The starting design is a helical minibinder of 70 residues, set against a bacterial PIN domain-containing protein. Its first helix lies across a target helix and the neighbouring loops, while its third helix adds mostly polar contacts.

Target sequence: MRIMIDTNILVSVILFPNARMDEVMKLIIEKHKLVLSSFVINELVEVVNRKFKNKEEAVDRFLSKFPYEMVYTPTKTVPDLFKIRDKKDYPILYTAIIEDVDVFITGDKDFADVDIEKPEILTPAQFLAKYR

Starting design: SDEEERLRFEELFFRFVKAARRAKTPEEARRLGEEAKAAMAAEGPDSEYYPYFVRKLEKVERRRLERLAQ

Computed backbone of the complex, before any changes:
């Protein structure tokens, strides 16, 4: 499967690793494919530069060593195809749909109410429970 | 423009994805897929986006049919 993760999950994986996230990433690398959008990568870099200034090298190491497919979030999107509480999250889910992503892993409850067939939207715990 | 053409196909694809989630039978899922392909054909029968989005649409339809079979 092609699996996209949000920025907060990436921050956790790279800067604050724990057993659950390590298991998620191991499952993705062994049996699936990580997909990262240009939007998520840019947001990750911006957040780290602003809030975690001594951690830029860790981000660079992850992005250079961990296997992933990059997809590009378009600068112009069709508006209002789905409703999401935080408008900043619209471009990432829009990209996941357009790029035919199978699973979107997020801890953000705002994604839980989106009425779409694909991607399947799961928390890290739900992903492990279903696909371990 | 090329961007405007892409957006028209993307909207048709999204409408299908949203509708397919609600399909309760294989017959409904196949009907939604045929309707979406017809709409894409009408939008631009010679467009390079037509075969690209038809391929994506067929993958989504197949997954829905598999879920309905479970």

On the first helix, Leu7 rests on the target's Lys76, Thr77 and Val78, Glu10 hydrogen-bonds to target Tyr94, and Phe14 sits in a hydrophobic patch. On the third, Arg64 forms a salt bridge with target Glu117. All structures here are computed rather than measured, and the effect of each sequence change is inferred from the predicted interface.

## Round 1: Val17Ser/Lys56Gln

The binder's Val17 touches target Glu117, and its Lys56 hydrogen-bonds to the backbone of target Ile98. Would Val17Ser/Lys56Gln be a gain or a loss for predicted binding?

Neither one, and the starting design stays. Ser17 has no stable partner, while Gln56 lies against target Asp100. Binder Arg21 gains a hydrogen bond to the backbone of target Asp115, which may help offset the lost contacts.

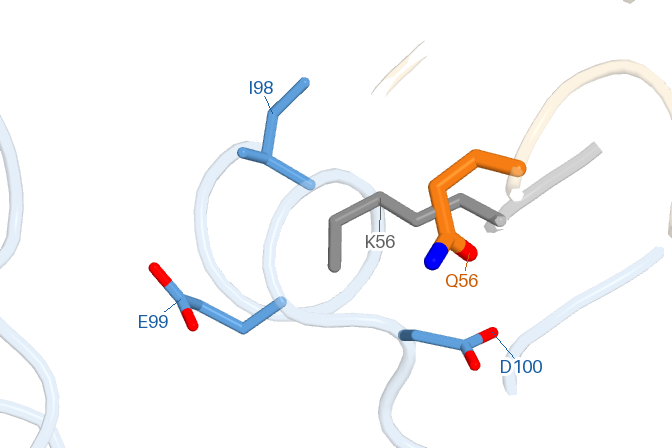
Lys56Gln beside target Ile98, Glu99 and Asp100, with the old side chain gray, the new one orange and target residues blue. These views use one predicted model apiece and draw its polar contacts as dashes; the text follows the consensus of the predictions, so the two can differ.

## Round 2: Glu11Leu

Glu11, on the binder's first helix, leans on target Val78. Is Glu11Leu likely to harm binding?

Yes, it is predicted to be harmful and is dropped. The variant cannot be placed reliably on the target. Leucine might seem a natural neighbour for valine, and there are no dependable contacts to explain the result.

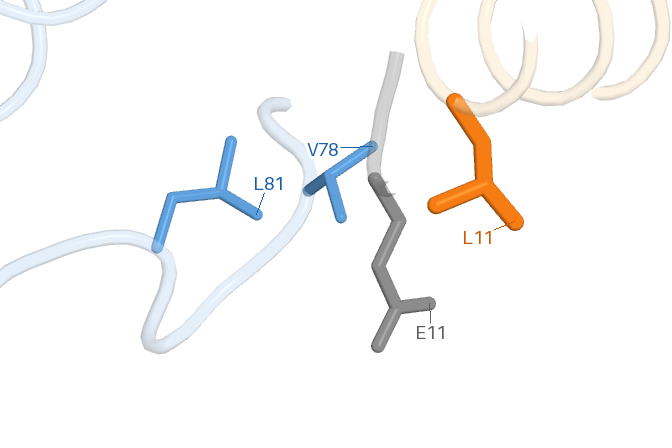
Glu11Leu near target Val78 and Leu81.

## Round 3: Phe14Leu

The binder's Phe14 nestles among target Leu81, Phe82, Tyr94, Ile97 and Ile98. In the model, does Phe14Leu tighten or loosen the complex?

It loosens the modelled complex, so phenylalanine stays. No trustworthy binding arrangement emerges. Leucine is also hydrophobic, but it probably cannot cover this broad patch as the larger aromatic ring does.

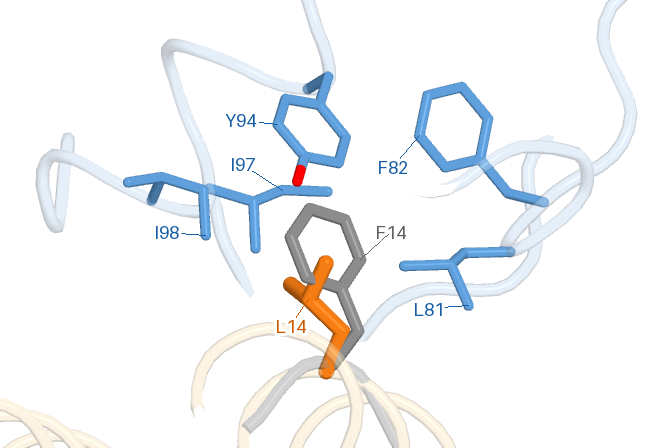
Phe14Leu, overlaid on the earlier pose, among target Leu81, Phe82, Tyr94, Ile97 and Ile98.

## Round 4: Arg6Val/Glu10Leu

On the first helix, Arg6 grazes target Pro74 and Lys76, while Glu10 hydrogen-bonds to target Tyr94 and touches Ile98. Should Arg6Val/Glu10Leu be considered a downgrade from the best design so far?

Yes, a predicted downgrade, and it is set aside. The binder's placement becomes uncertain. A leucine side chain cannot hydrogen-bond to the tyrosine, a plausible cause, although the two replacements cannot be judged separately.

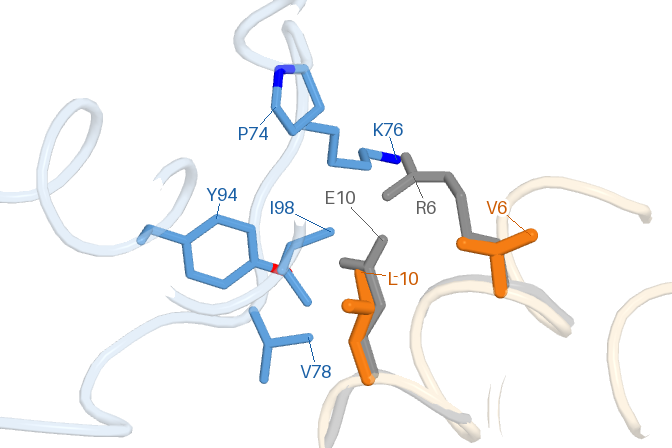
Arg6Val/Glu10Leu, overlaid on the earlier pose, with target Pro74, Lys76, Tyr94 and Ile98.

## Round 5: Phe13Met

Phe13, midway along the binder's first helix, presses against target Ile97. Does Phe13Met cost anything in binding?

No, it brings a large predicted gain and becomes the best design so far. Met13 only brushes target Ile98, but the whole binder shifts. Its Glu11 reaches target Leu81, and its Val17 and Arg21 engage target Asp100, while its Phe14 leaves target Tyr94 and its Lys56 loses the backbone hydrogen bond. Trading a rigid ring for a flexible chain probably lets the helix settle more favorably.

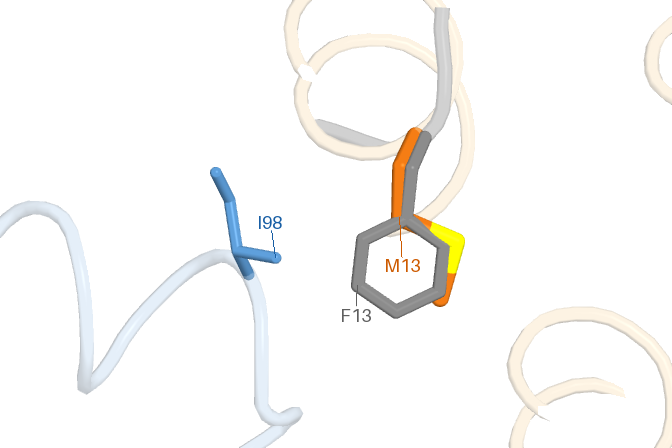
Phe13Met beside target Ile98, with the old binder overlaid on the new pose.

## Round 6: Arg63Glu

Arg63, on the third helix, now forms a salt bridge with target Asp100 and lies against the like-charged target Arg2. Would Arg63Glu be a gain or a loss for binding?

A large predicted loss, so arginine stays. The model finds no convincing position for the variant. Glutamate could attract the target's Arg2, but turning the salt bridge into a repulsion probably matters more.

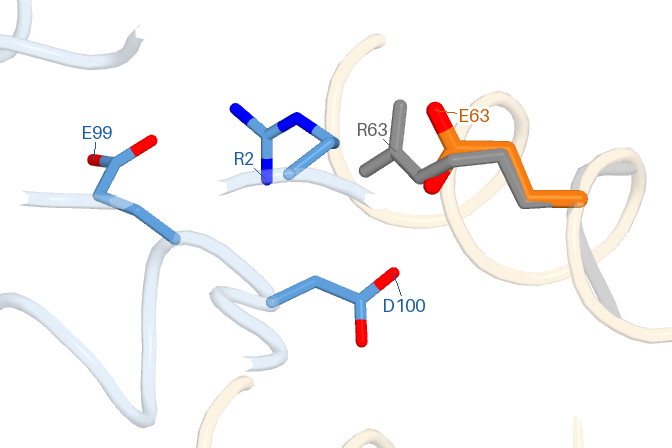
Arg63Glu, overlaid on the earlier pose, near target Arg2, Glu99 and Asp100.

## Round 7: Glu11Ala

In the shifted binder, Glu11 touches both Val78 and Leu81 of the target. Is Glu11Ala expected to harm binding?

Yes, harm is predicted, and the replacement is not kept. Ala11 still meets target Val78 but no longer Leu81. Binder Leu7 also loses target Lys76, although binder Glu3 gains a salt bridge to it. Alanine may be too short, yet leucine's earlier result suggests that size is not the whole story.

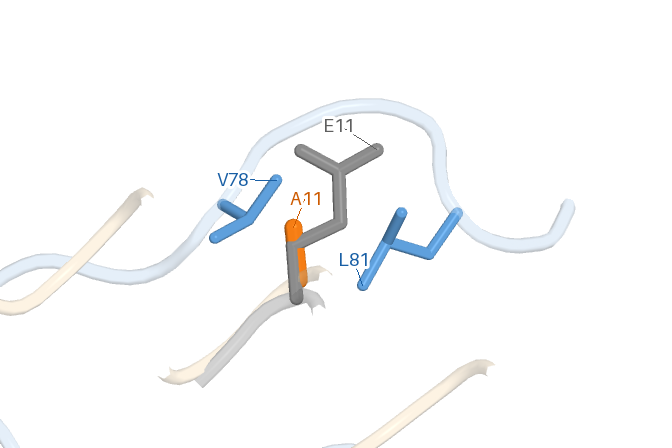
Glu11Ala with target Val78 and Leu81.

## Round 8: Glu11Gly/Arg63Phe

Binder Glu11 spans target Val78 and Leu81, and binder Arg63 pairs with target Asp100. Does Glu11Gly/Arg63Phe tighten or loosen the modelled complex?

It loosens the modelled complex greatly and is discarded. The binder shifts, leaving Gly11 scarcely in contact with target Val78 and Phe63 against target Glu117, Lys118 and Glu120. Binder Val17 and Arg21 both let go of target Asp100. The lost charge pairs and glycine's tendency to weaken helices may each contribute.

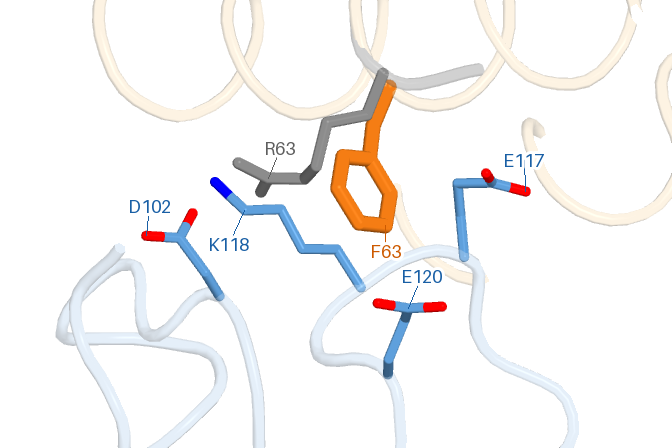
Arg63Phe near target Asp102, Glu117, Lys118 and Glu120, with the old binder overlaid on the new pose.

## Round 9: Glu10Arg/Phe14Val

Binder Glu10 hydrogen-bonds to target Tyr94, and binder Phe14 covers target Leu81, Phe82, Ile97 and Ile98. Does Glu10Arg/Phe14Val count as a downgrade from the best design so far?

Yes, a steep one in the prediction, and neither replacement is retained. No reliable pose remains. Reversing the charge beside the tyrosine and shrinking the main hydrophobic side chain could each undermine the centre of the interface.

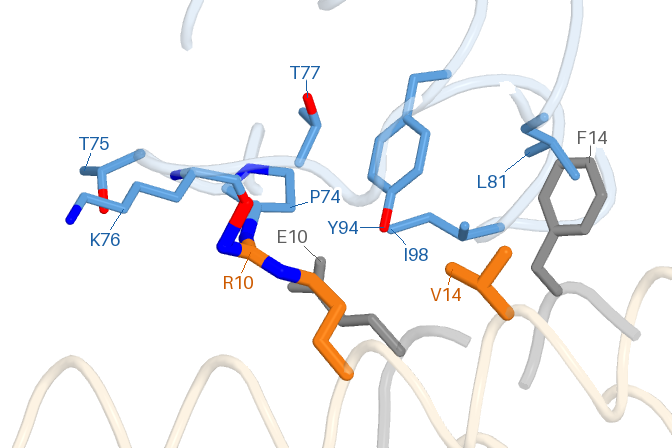
Glu10Arg/Phe14Val with target Pro74 through Thr77, Leu81, Tyr94 and Ile98.

## Round 10: Val17Lys/Arg67Lys

Val17 on the first helix rests on target Asp100, and Arg67 on the third forms a salt bridge with target Asp102. Does Val17Lys/Arg67Lys cost any binding?

Yes, much predicted binding is lost, and the pair is dropped. Where the binder sits is now unclear, so contacts offer no explanation. One possibility is that a long, charged lysine fits poorly in valine's place despite the nearby aspartate.

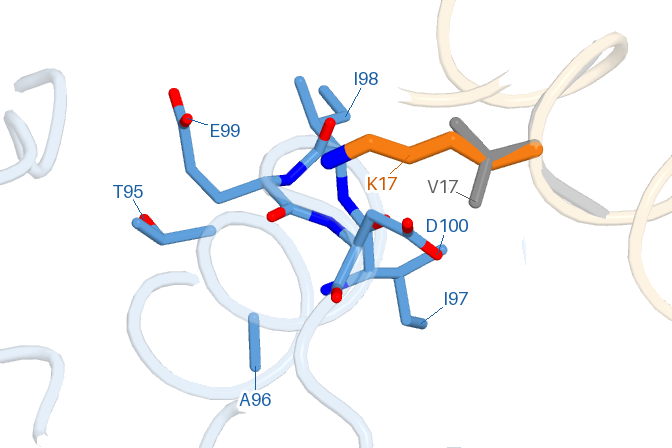
Val17Lys, overlaid on the earlier pose, beside target Thr95 through Asp100.

## Round 11: Glu3Asp/Arg21Glu

Early in the first helix, Glu3 touches target Lys76. Farther along, Arg21 forms salt bridges with target Asp100 and Asp102 and hydrogen-bonds to the nearby backbone. Would Glu3Asp/Arg21Glu be a gain or a loss?

Neither, as predicted binding is about the same, and the best design so far stands. Asp3 forms a salt bridge with target Lys76, and Glu21 forms one with target Lys118. The target offers both charges near binder position 21, so new pairings plausibly compensate for the old.

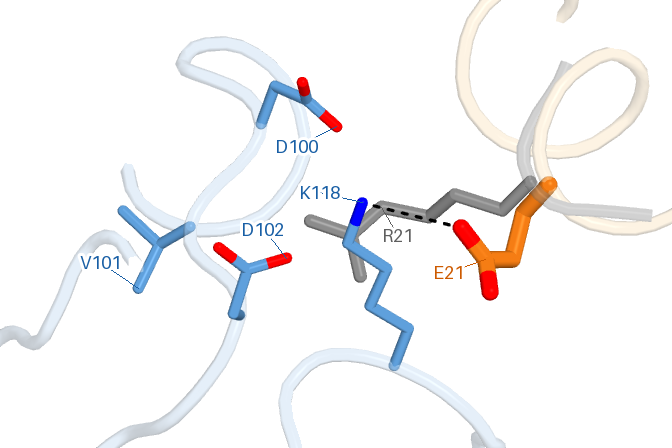
Arg21Glu with target Asp100, Val101, Asp102 and Lys118.

## Round 12: Glu10Asp/Arg21Phe

Binder Glu10 reaches target Tyr94 and Ile98, while binder Arg21 holds target Asp100 and Asp102. Is Glu10Asp/Arg21Phe likely to be harmful?

Yes, predicted binding suffers, and the variant is set aside. The binder adopts a different pose, with Asp10 hydrogen-bonded to target Thr75 and Phe21 on target Leu81. Aspartate may be too short for the tyrosine, and phenylalanine cannot form salt bridges, so either could drive the move.

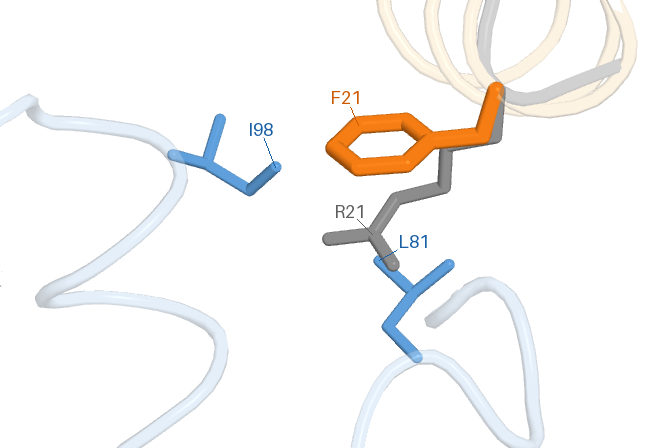
Arg21Phe near target Leu81 and Ile98, with the old binder overlaid on the new pose.

## Round 13: Leu7Phe/Glu10Met

Binder Leu7 lies along the target loop from Lys76 to Val78, and binder Glu10 hydrogen-bonds to target Tyr94. In the model, does Leu7Phe/Glu10Met tighten or loosen the complex?

The modelled complex is far looser, so both original residues stay. Phe7 touches the same loop residues. Met10 meets target Pro74, Thr77 and Tyr94, bonding to the tyrosine through its own backbone. Hydrophobic contacts appear elsewhere, but they may not make up for the missing carboxylate or the added bulk at position 7.

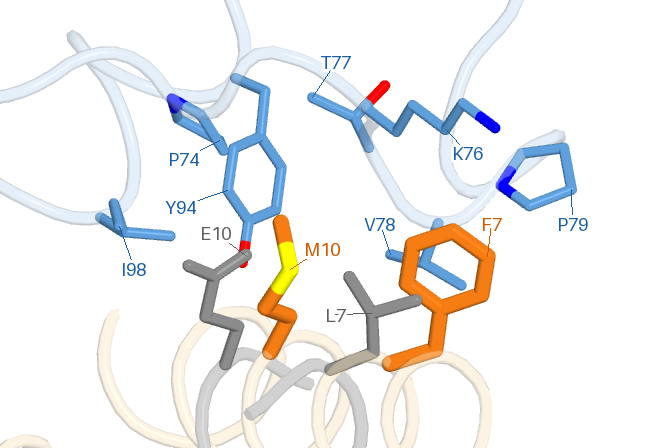
Leu7Phe/Glu10Met with target Pro74, Lys76, Thr77, Val78, Tyr94 and Ile98.

## Round 14: Glu11Leu/Arg67Lys

Binder Glu11 contacts target Val78 and Leu81, and binder Arg67 pairs with target Asp102. Is Glu11Leu/Arg67Lys a downgrade from the best design so far?

Yes, it is a predicted downgrade and goes no further. Lys67 preserves the salt bridge, while Leu11 keeps target Val78 but loses Leu81. Leucine is the likelier cause, since it also hurts on its own in round 2.

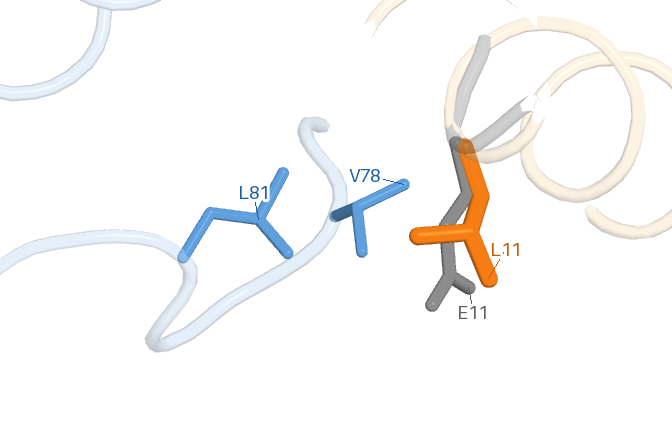
Glu11Leu beside target Val78 and Leu81.

## Round 15: Lys18Gln/Arg21His

On the first helix, Lys18 has no lasting target contact, while Arg21 engages target Asp100, Val101, Asp102 and Lys118. Does Lys18Gln/Arg21His cost anything in binding?

No, it gains predicted binding, and both replacements join Met13 in the best design so far. Gln18 hydrogen-bonds to the backbone of target Glu117 and Lys118, and His21 rests against the same two residues. Binder Val17 also reaches target Ile97, and binder Arg22 reaches target Glu117. A closer fit to this loop seems to outweigh the lost salt bridges, though neither replacement can be credited alone.

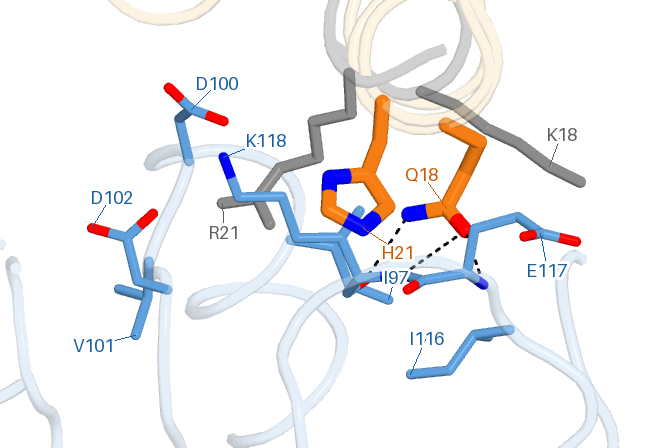
Lys18Gln/Arg21His with target Ile97, Asp100, Asp102, Glu117 and Lys118.

## Round 16: Glu11Arg/Arg63Pro

Binder Glu11 still touches target Val78 and Leu81, and binder Arg63 still pairs with target Asp100. Would Glu11Arg/Arg63Pro be a gain or a loss?

A large loss in predicted binding, and the pair is discarded. Arg11 keeps only target Val78, Pro63 has no regular partner, and binder Arg67 loses its salt bridge to target Asp102. Proline probably distorts the third helix, and the charge reversal at position 11 may add to the damage.

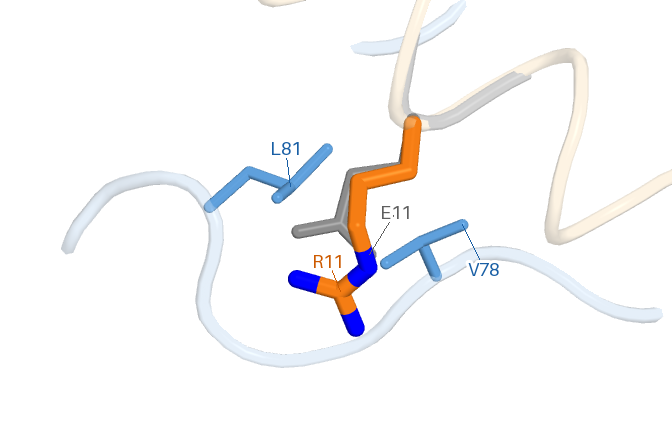
Glu11Arg near target Val78 and Leu81.

## Round 17: Gly44His/Val60Ala

Gly44 sits in a binder loop with no consistent target contact, and Val60 on the third helix touches target Asp100. Is Gly44His/Val60Ala likely to harm binding?

No, it is predicted to help, and both replacements are carried forward. His44 likewise has no settled partner, Ala60 still touches target Asp100, and binder Val17 gains contact with target Lys118. The smaller alanine may allow a closer approach, but the contacts explain little and a role for the loop cannot be excluded.

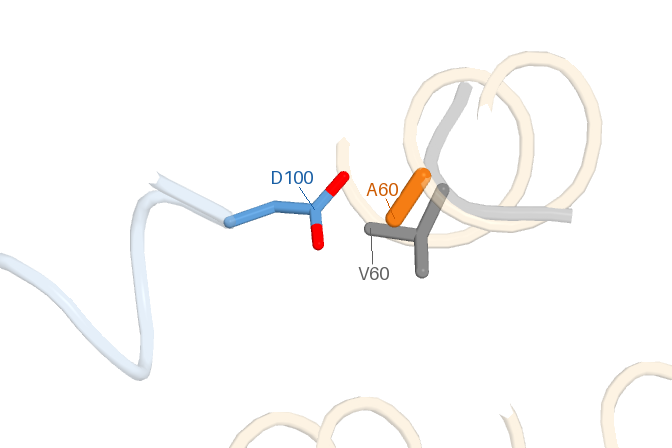
Val60Ala beside target Asp100.

## Round 18: Lys59Ala

Lys59, on the binder's third helix, makes no persistent contact with the target. Does Lys59Ala tighten or loosen the modelled complex?

Neither, since the modelled complex holds about as well, and lysine stays. Ala59 also has no partner, which suggests that this position matters little to the interface.

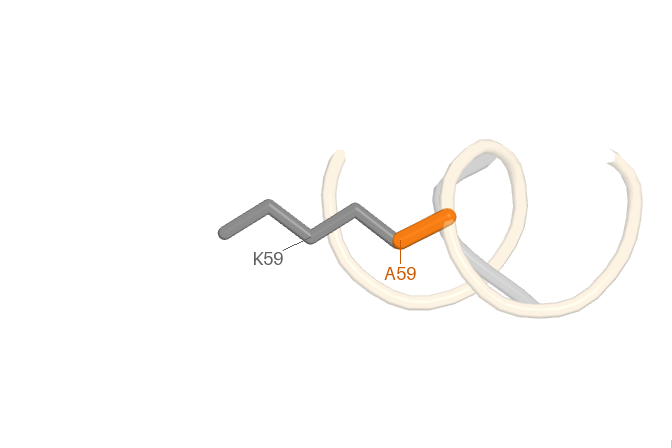
Lys59Ala, with no target residue close enough to be drawn.

## What does this target want from a binder?

The best design overall carries Phe13Met/Lys18Gln/Arg21His/Gly44His/Val60Ala. It is predicted to bind far better than the start, with a confidently modelled interface.

Final design: SDEEERLRFEELMFRFVQAAHRAKTPEEARRLGEEAKAAMAAEHPDSEYYPYFVRKLEKAERRRLERLAQ

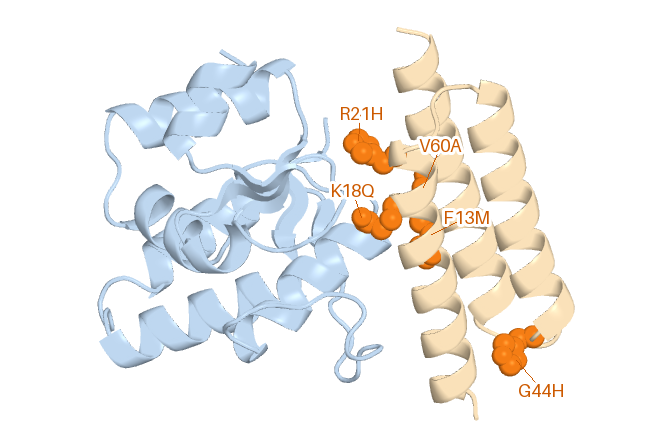
The whole final complex, with the target pale blue, the binder pale orange and side chains that differ from the start as orange spheres.

The predictions favor a first helix with an aromatic Phe14 against target Leu81, Phe82 and Ile97, Glu10 hydrogen-bonded to target Tyr94, and Leu7 and Glu11 on the loop around target Val78. At binder position 13, flexible methionine does far better than phenylalanine despite modest direct contact. Farther along, they favor a compact Val17, with Gln18 and His21 together fitting the target's Glu117 and Lys118.

On the third helix, they favor positive side chains, with Arg63 facing target Asp100 and Arg67 facing target Asp102. A small Ala60 is supported only in combination with His44.

The changes to avoid, by these predictions, are shrinking binder Phe14, exchanging its Glu11 for leucine or alanine, and reversing the charge of its Arg63. Every variant that replaces Glu10, or puts glycine or proline into a contacting helix, also fares worse, though always alongside another replacement.